The target was the NAC-A/B domain of the nascent polypeptide-associated complex protein from Thermoplasma acidophilum.

Target sequence: RMNSREMRRLMAQMGIKSTEMDDVTKVIFKGKTKDYVIDNAQVTMIEAQGVKTFQVVGTMREVPKEPEE

Starting minibinder sequence: SEEAEESIERFLEFMEEYLEELAEENGGDSLEDLYEDFRSRVFFVVVEDEDEDEDEEERERKIRLAMRLNELWIFFQLIEMLEELEEEEEEEND

Predicted structure:
């Protein structure tokens, strides 16, 4: 009989915190030979017990390595 | 703590069972397709400190917890999607 709203409340009581990072719109993984870009990314930080993980939702594409500053 | 980690594990098991029940109520065949579609667009970044004061056992425990949080969030999102589909079907029937 539990719905997703009640599940979110229980997760918070267990110390699981989720934060939508609305200010982030692009995620770039900078590799040694090429870069990977997710445009229009939806990023959520999930944390519990001093541990952080980030969920990034979007379509990844490869791009040529950008010049160094 | 270990108690908090066990609670997270038990909750993840509950969510998995509930998700399977919801999927059966929605036609029975859609969960695997829904999971594959969503999972193909999801990427995780686990953040850990490089402090050498932690022993290897504690580091492994933190990594396992991060993976459980990732799974928990995936299941939660799937549950929200299935609940939304049920609501849309009810609106069309009226």
């Amino acid at each position: 009989r539990m719905n997703s709203r009640e599940m979110r409340r229980l997760m918070a009581q267990m110390g699981i915190k989720s934060t939508e990072m609305d200010d982030v719109t692009k995620v770039i993984f900078k590799g040694k030979t090429k870069d990977y870009v997710i445009d229009n990314a939806q990023v959520t930080m999930i944390e519990a017990q001093g541990v952080k993980t980030f969920q990034v939702v979007g379509t990844m594409r490869e791009v040529p390595k950008e010049p160094e500053e | 703590s270990e108690e908090a980690e066990e609670s997270i594990e038990r909750f993840l098991e509950f969510m998995e069972e509930y998700l399977e029940e919801l999927a059966e109520e929605n036609g029975g065949d859609s969960l695997e397709d829904l999971y594959e579609d969503f999972r193909s667009r999801v990427f995780f970044v686990v953040v850990e400190d490089e402090d050498e004061d932690e022993d290897e056992e504690e580091r492994e425990r933190k990594i396992r917890l991060a993976m459980r949080l990732n799974e928990l969030w995936i299941f939660f999102q799937l549950i929200e999607m299935l609940e939304e589909l049920e609501e849309e079907e009810e609106e069309e029937n009226d």

All structures and changes in binding described here were predicted by computation, and none was confirmed by measurement.

In the first round, the Val42Thr/Gln77Arg mutations in the binder boosted predicted affinity for the target. Gln77, on the binder's third helix, had only grazed target Gln55. The longer, positively charged arginine formed a salt bridge with target Glu20 and a hydrogen bond to target Thr44, although it also came near the like charge of target Arg8. On the binder's strand, Thr42 lay against target Gln55 much as valine had. The new polar contacts were the likeliest source of the gain, but neither mutation was tested alone. This variant became the working design.

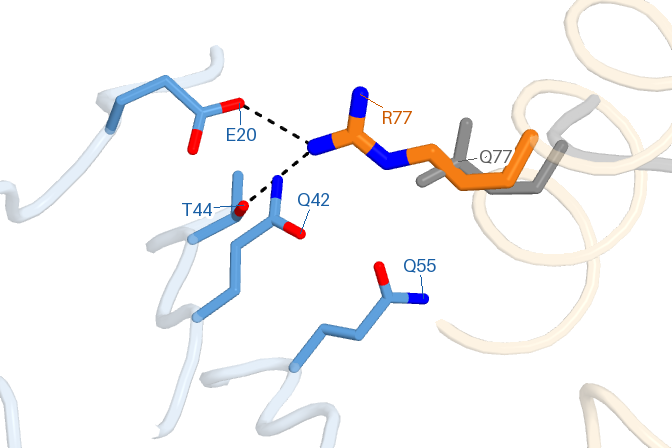
Gln77Arg with target Glu20, Gln42, Thr44 and Gln55, showing the old side chain in gray, the new one in orange and the target's residues in blue. These views use one predicted model apiece and draw its polar contacts as dashes; the text goes by what most predictions agree on, which may be fewer bonds.

The predicted verdict on Phe76Met/Glu83Pro in round 2 was much weaker binding. Both positions lay on the third helix, facing the start of the target chain. Phe76 had rested against target Ser4, Met7, Arg8 and Met11, and methionine no longer reached Met11. Glu83 had touched target Asn3 and hydrogen-bonded to both the backbone and the side chain of Ser4. Proline kept none of this and, lacking a backbone amide hydrogen, may also have disturbed the helix. The pair was dropped.

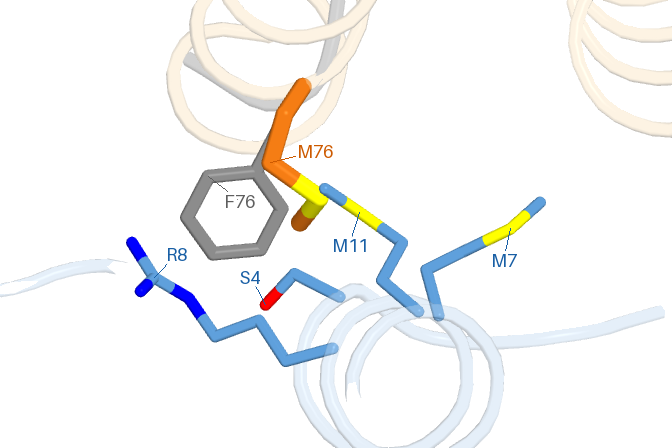
Phe76Met with target Ser4, Met7, Arg8 and Met11.

In round 3, Met15Gln/Leu69Phe was predicted to make a far looser binder than the working design. Met15, on the first helix, had nestled against target Met2 and Met7, whereas the polar glutamine found no lasting partner. On the third helix, Phe69 kept leucine's contacts with target Ile16 and Ala48 and added Met14 and Gln49. However, binder Ile8 lost target Met14 and Ile16, so the ring may have displaced a neighbor. Neither mutation was kept.

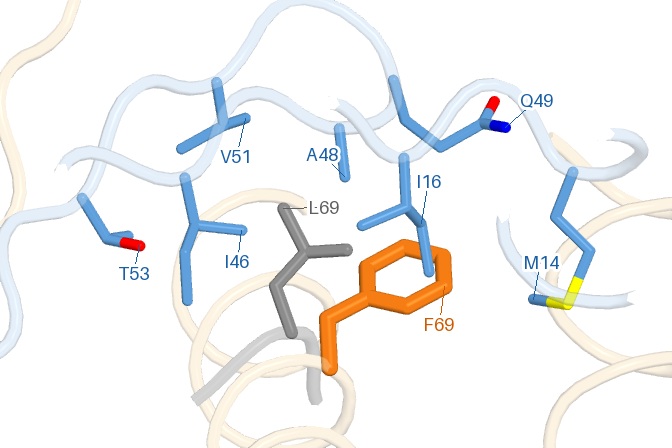
Leu69Phe with target Met14, Ile16, Ile46, Ala48, Gln49 and nearby residues.

Relative to the working design, the round 4 variant Ala4Leu/Met15Lys/Phe43Tyr/Arg77Met was expected to bind much worse. Lysine, like glutamine before it, gave up the contacts of position 15 with target Met2 and Met7. Met77 could supply neither the salt bridge to target Glu20 nor the hydrogen bond to Thr44. Leu4 reached target Met14, but binder Ile8 and Phe11 lost touch with that residue, while Tyr43 preserved the contacts of phenylalanine. The losses at 15 and 77 were plausible causes, and the set was discarded.

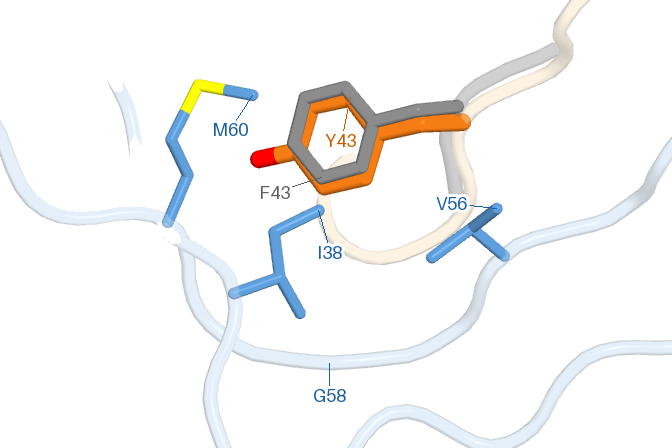
Phe43Tyr with target Ile38, Val56, Gly58 and Met60.

Round 5 tested Ser7Arg/Phe43Tyr/Phe44Asn/Trp73Gln, and the computed effect was beneficial. On the binder's strand, Phe44 had simply leaned on target Gln55, whereas asparagine hydrogen-bonded to it, a natural match between two amides. Tyr43 retained the packing with target Ile38 and Met60 and the backbone pairing with Val56. Position 7 only brushed target Met14 before and after.

On the third helix, the smaller Gln73 gave up tryptophan's contacts with target Met11, Ser18 and Thr44 but kept Ile46 and Gln55. Meanwhile binder Leu69 gained target Ile46, Ile79 gained target Met2 and Met7, and Arg77 was no longer close to target Arg8. Removing the bulky ring may have let the helix settle, although no single mutation could be credited. All four were carried into the working design.

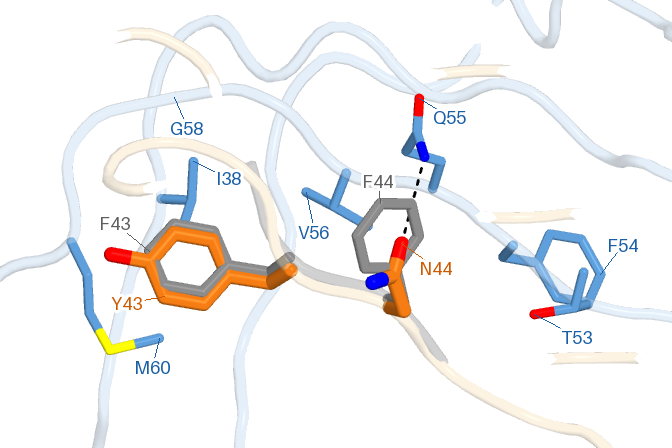
Phe43Tyr and Phe44Asn with target Ile38, Gln55, Val56, Met60 and nearby residues.

The Ala4Leu/Ile79Val mutations of round 6 severely compromised predicted affinity. Ile79 had spanned target Met2, Asn3, Ser4 and Met7, and the shorter valine held only Ser4 and Met7. Near the start of the first helix, Leu4 again added target Met14 to the Gln49 contact that alanine had made, but binder Glu5 and Leu65 both lost Gln49. The extra bulk may have crowded that target loop. The working design stayed as it was.

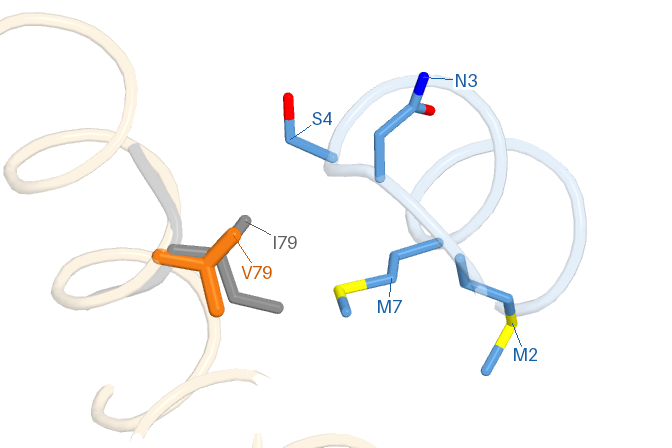
Ile79Val with target Met2, Asn3, Ser4 and Met7.

For Tyr18His/Leu22Lys/Ile79Val/Glu83Asp in round 7, the modelled verdict was worsened binding. Tyr18, on the first helix, had lain against target Met2 and hydrogen-bonded to its backbone, but the shorter histidine hardly reached it. Lys22 lost leucine's contact with target Arg1, perhaps through charge repulsion, and Val79 again let go of target Met2. Asp83 preserved the hydrogen bonds to target Ser4. The variant was rejected, though its smaller decline suggested that Val79 alone had not explained round 6.

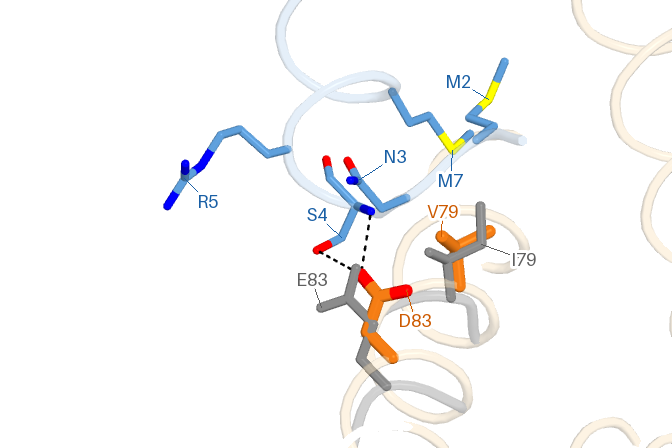
Ile79Val and Glu83Asp with target Met2, Asn3, Ser4, Arg5 and Met7.

In round 8, Leu65Phe/Leu72Phe was predicted to loosen binding greatly. Both rings, on the third helix, made more contact than the leucines had. Phe65 added target Ala48 to Gln49 and Val51, and Phe72 pressed against target Met7 and Met11, which leucine had only skimmed. Yet binder Leu69 lost target Ile16, and Ile79 lost target Met2 and Asn3. The larger side chains may have pushed the helix out of its seat, and both leucines were retained.

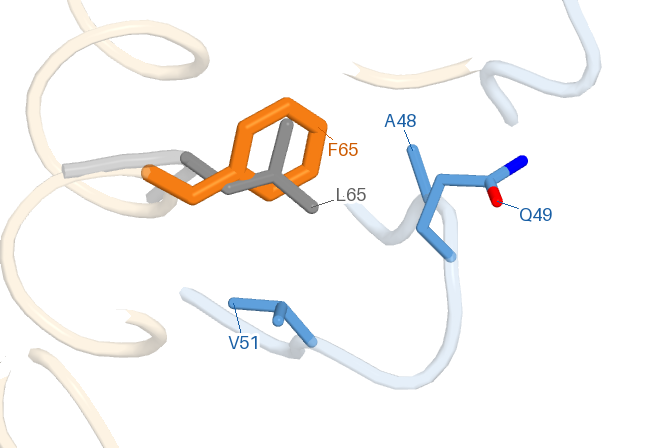
Leu65Phe with target Ala48, Gln49 and Val51.

Compared with the working design, Tyr18Ser/Thr42Glu/Asn44Gly/Val47Glu in round 9 was expected to bind far worse. The complex could not be modelled reliably, so the new contacts were unknown. In the working design, Tyr18 had held target Met2, Thr42 and Asn44 had engaged target Gln55, and Val47 had paired with the backbone of target Lys52 while touching Phe54. Serine lacks tyrosine's reach and glycine tends to destabilize strands, so two separate anchors may have weakened together. Nothing was carried forward.

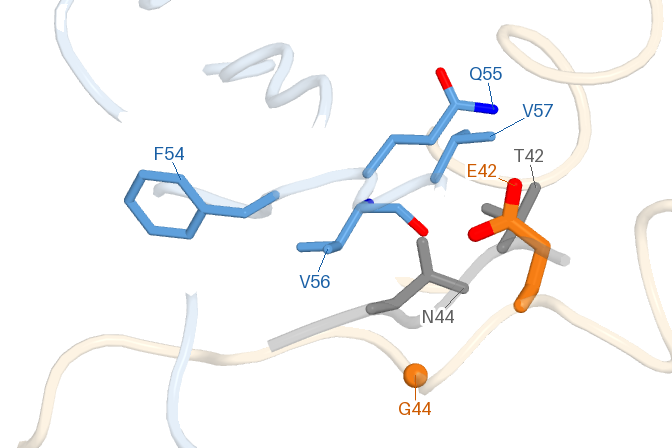
Thr42Glu and Asn44Gly with target Phe54, Gln55, Val56 and Val57.

Round 10 examined Arg7Lys/Val47Glu, whose predicted effect was inconsequential. Lys7, like arginine, sat at the fringe of target Met14. Glu47 kept the backbone hydrogen bonding to target Lys52, and its side chain lay against that residue instead of Phe54. Backbone pairing can survive a change of side chain, which probably explained the tolerance and made Glu47 an unlikely sole cause of the round 9 result. With no gain, the working design was unchanged.

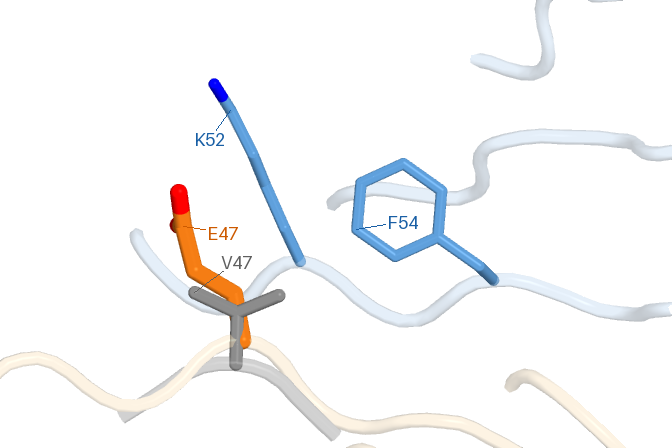
Val47Glu with target Lys52 and Phe54.

In round 11, the Val46Ala/Glu83Ser mutations sharply reduced predicted affinity. Position 46, on the strand, had only marginal contact with target Lys52 and Thr53 in either form. Ser83 lost all of glutamate's contacts with target Asn3 and Ser4, and the salt bridge from binder Glu80 to target Arg8 also disappeared. A carboxylate suits the exposed backbone amides at the start of a helix, and serine was probably too short to substitute, although Ala46 could also have weakened the strand. Both were set aside.

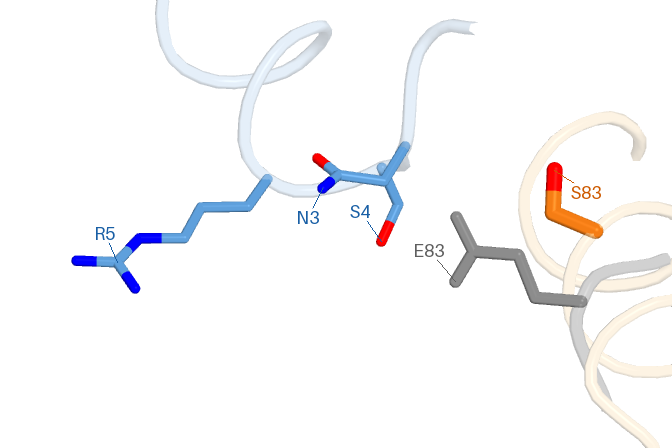
Glu83Ser with target Asn3, Ser4 and Arg5.

The computed verdict on Phe11Tyr/Leu22Trp/Asn44Gln/Val47Ala in round 12 was a large loss of binding. On the first helix, Tyr11 kept phenylalanine's contacts with target Met7, Leu10, Met11 and Met14 and added a hydrogen bond to the Met7 backbone. Trp22 lost target Arg1, Gln44 moved its hydrogen bond from target Gln55 to Thr53, and Ala47 stayed paired with target Lys52 but left Phe54. Binder Met15 also lost target Met2, as did the hydrogen bond from Tyr18. These scattered losses apparently outweighed the gains, and the variant was dropped.

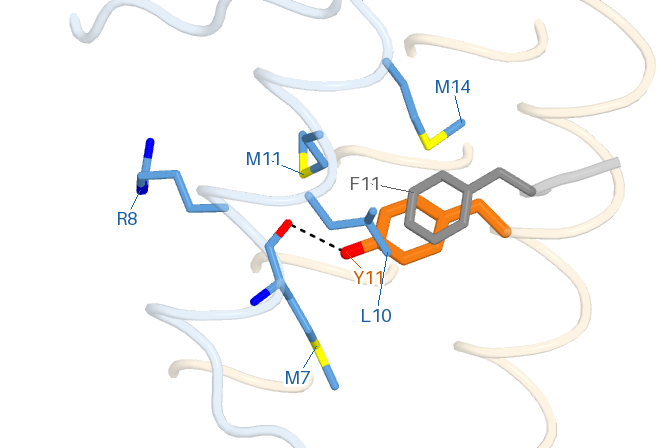
Phe11Tyr with target Met7, Arg8, Leu10, Met11 and Met14.

In round 13, Gln73Glu/Phe76Leu was predicted to give a much looser binder. Glu73 kept target Ile46 and Gln55 and gained a salt bridge with Arg8, while Leu76 touched the same target residues as phenylalanine. These direct contacts did not explain the decline. Elsewhere, binder Arg77 was again near the positive charge of target Arg8, and Met15 and Tyr18 lost their packing with target Met2. As in round 2, the broad ring at 76 may have been missed. The pair was not adopted.

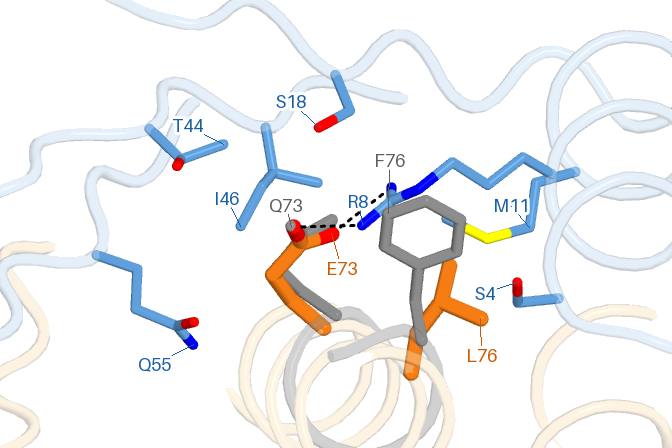
Gln73Glu and Phe76Leu with target Ser4, Arg8, Met11, Ile46, Gln55 and nearby residues.

Against the working design, Leu22Tyr/Leu65Ala/Leu69Val/Glu83Ile in round 14 was expected to bind far more weakly. Ala65 lost target Val51 and scarcely met Gln49, and Val69 fell short of target Ile46. Ile83 still touched target Asn3 and Ser4 but could not form glutamate's hydrogen bonds, and Tyr22 lost target Arg1. Together with rounds 3 and 8, this suggested that leucine was about the right size at 65 and 69. All four mutations were discarded.

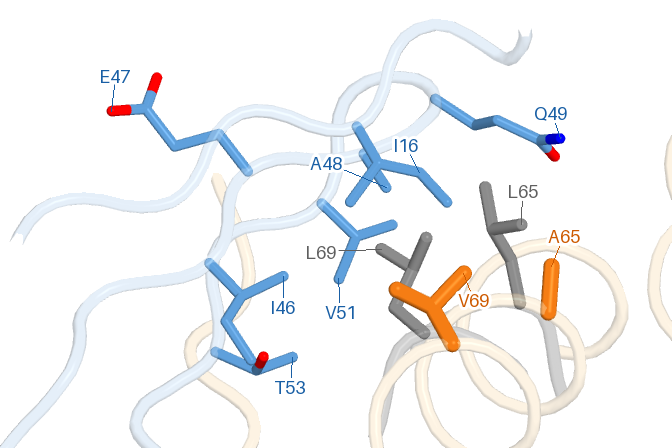
Leu69Val and Leu65Ala with target Ile16, Ile46, Ala48, Gln49, Val51 and nearby residues.

Round 15 tried Tyr18Met/Tyr43Phe, and the prediction was strongly detrimental. Met18 lay against target Arg1 and Met7 but had no hydroxyl to bond with the Met2 backbone, and binder Met15 and Ile79 lost target Met2 as well. Phe43 kept the contacts of tyrosine and added packing with target Val56. The loosened hold on Met2 therefore seemed the likelier cause. Both tyrosines stayed.

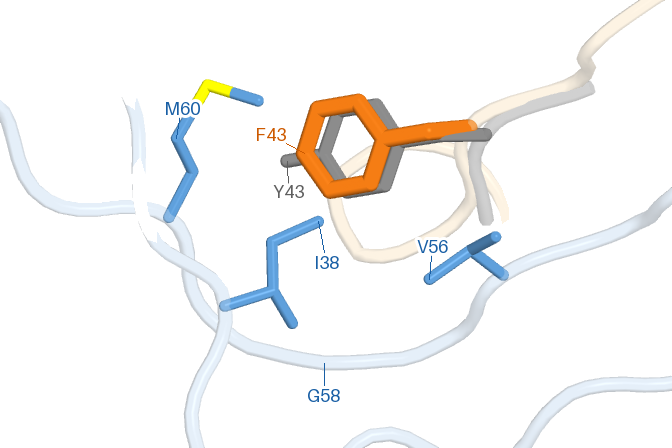
Tyr43Phe with target Ile38, Val56, Gly58 and Met60.

The Phe11Tyr/Ile79Glu mutations in round 16 cut predicted affinity steeply. This time Tyr11 lost target Met7 and Met11 and picked up Met2. Glu79 made a salt bridge with target Arg1 but gave up Met2, which also slipped from its packing with binder Met15 and Tyr18. Adding polar groups among the target's methionines may have cost more than the salt bridge returned. Neither mutation was kept.

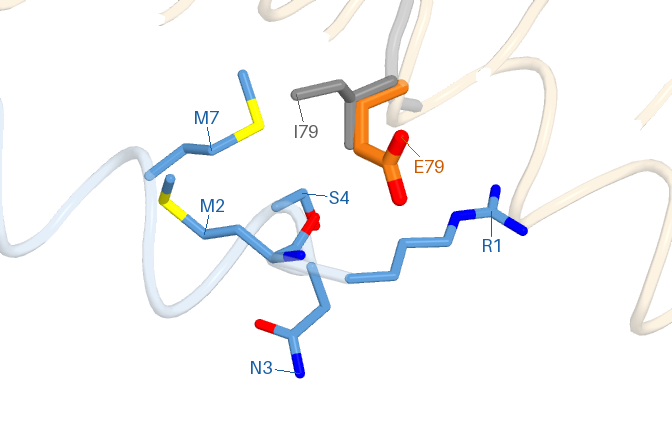
Ile79Glu with target Arg1, Met2, Asn3, Ser4 and Met7.

For Leu22Glu/Leu72Ala in round 17, the predicted verdict was poorer binding. Glu22 kept leucine's contact with target Arg1 and added a salt bridge to it. Leu72 had only skimmed target Met7, Met11 and Ile16, and alanine withdrew from Met7. Binder Met15 and Ile79 again lost target Met2. Leu72 may have supported the surrounding packing despite its light contact, and the working design was retained.

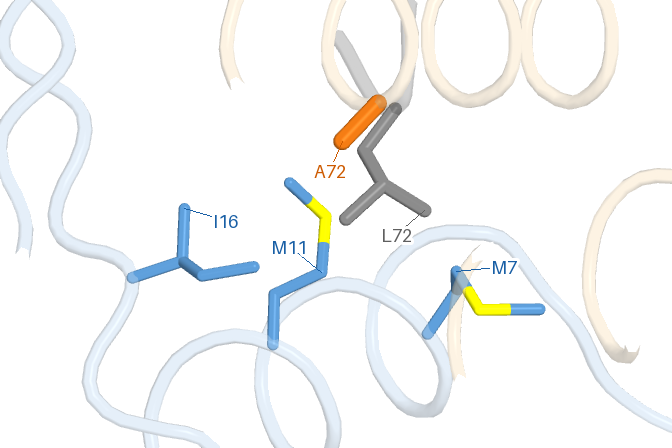
Leu72Ala with target Met7, Met11 and Ile16.

In round 18, Glu2Asp/Glu5Ile/Phe11Leu/Asn26Ile was predicted to make a looser binder. Of these first-helix positions, 2 had no stable target partner in either form, Ile5 lost target Gln49, and Ile26 lost a faint contact with target Arg1. The clearest change was at 11, where leucine merely brushed target Leu10, Met11 and Met14 and no longer met Met7. It probably filled this hydrophobic patch less well than the ring had. Binder Met15 and Tyr18 also lost target Met2, and the variant was rejected.

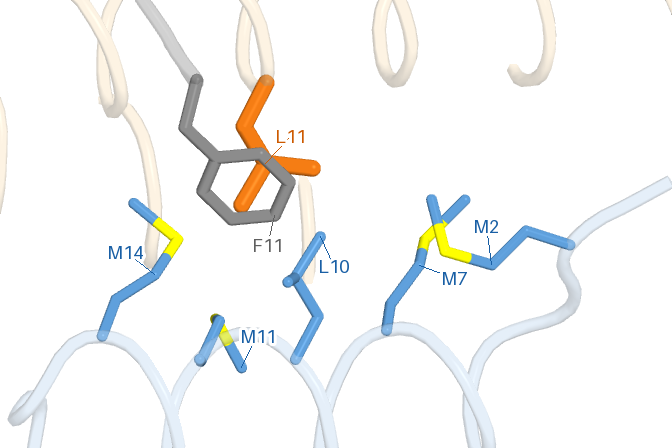
Phe11Leu with target Met2, Met7, Leu10, Met11 and Met14.

The best design overall was the one from round 5, carrying Ser7Arg/Val42Thr/Phe43Tyr/Phe44Asn/Trp73Gln/Gln77Arg. It was predicted to bind far better than the starting design, with a confidently modelled interface.

Final sequence: SEEAEERIERFLEFMEEYLEELAEENGGDSLEDLYEDFRSRTYNVVVEDEDEDEDEEERERKIRLAMRLNELQIFFRLIEMLEELEEEEEEEND

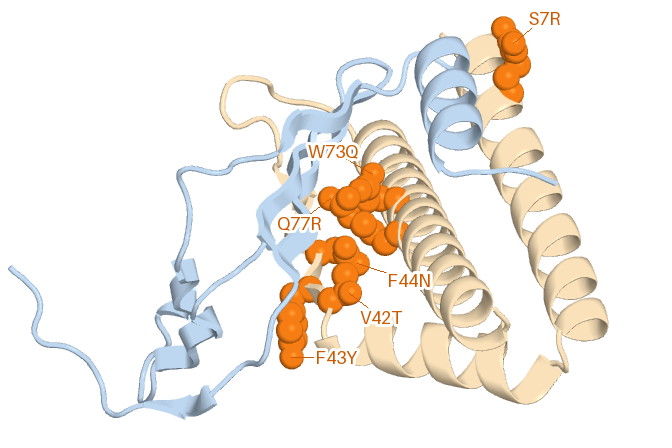
The whole final complex, with the target in pale blue, the binder in pale orange and the side chains that differ from the start as orange spheres.

Because mutations always came in groups, the preferences at single positions remained inferences. Against the target's methionine-rich N-terminal region, the predictions favored hydrophobic binder side chains: phenylalanine at 11 and 76, methionine at 15 and isoleucine at 79. They also favored Tyr18 bonding to the backbone of target Met2, and a carboxylate at 83 bonding to target Ser4. Leucines at binder positions 65 and 69 suited the surface formed by target Ile16, Ile46, Ala48, Gln49 and Val51.

Along the target's sheet, the predictions favored backbone pairing from binder residues 41, 43, 45 and 47, with an aromatic ring at 43 against target Ile38 and Met60. The preferred design met the polar groups there with polar partners: Asn44 and Gln73 at target Gln55, and Arg77 at target Glu20 and Thr44. Binder Glu80 paired with target Arg8, while positions 7 and 47 tolerated the changes made in round 10.

The predictions disfavored extra bulk at binder positions 4, 65, 69 and 72, smaller side chains at 11, 65, 69, 72 and 79, and polar replacements among the target's methionines. Above all, they favored keeping the existing packing intact, especially around target Met2, over gaining a new contact or salt bridge at its expense.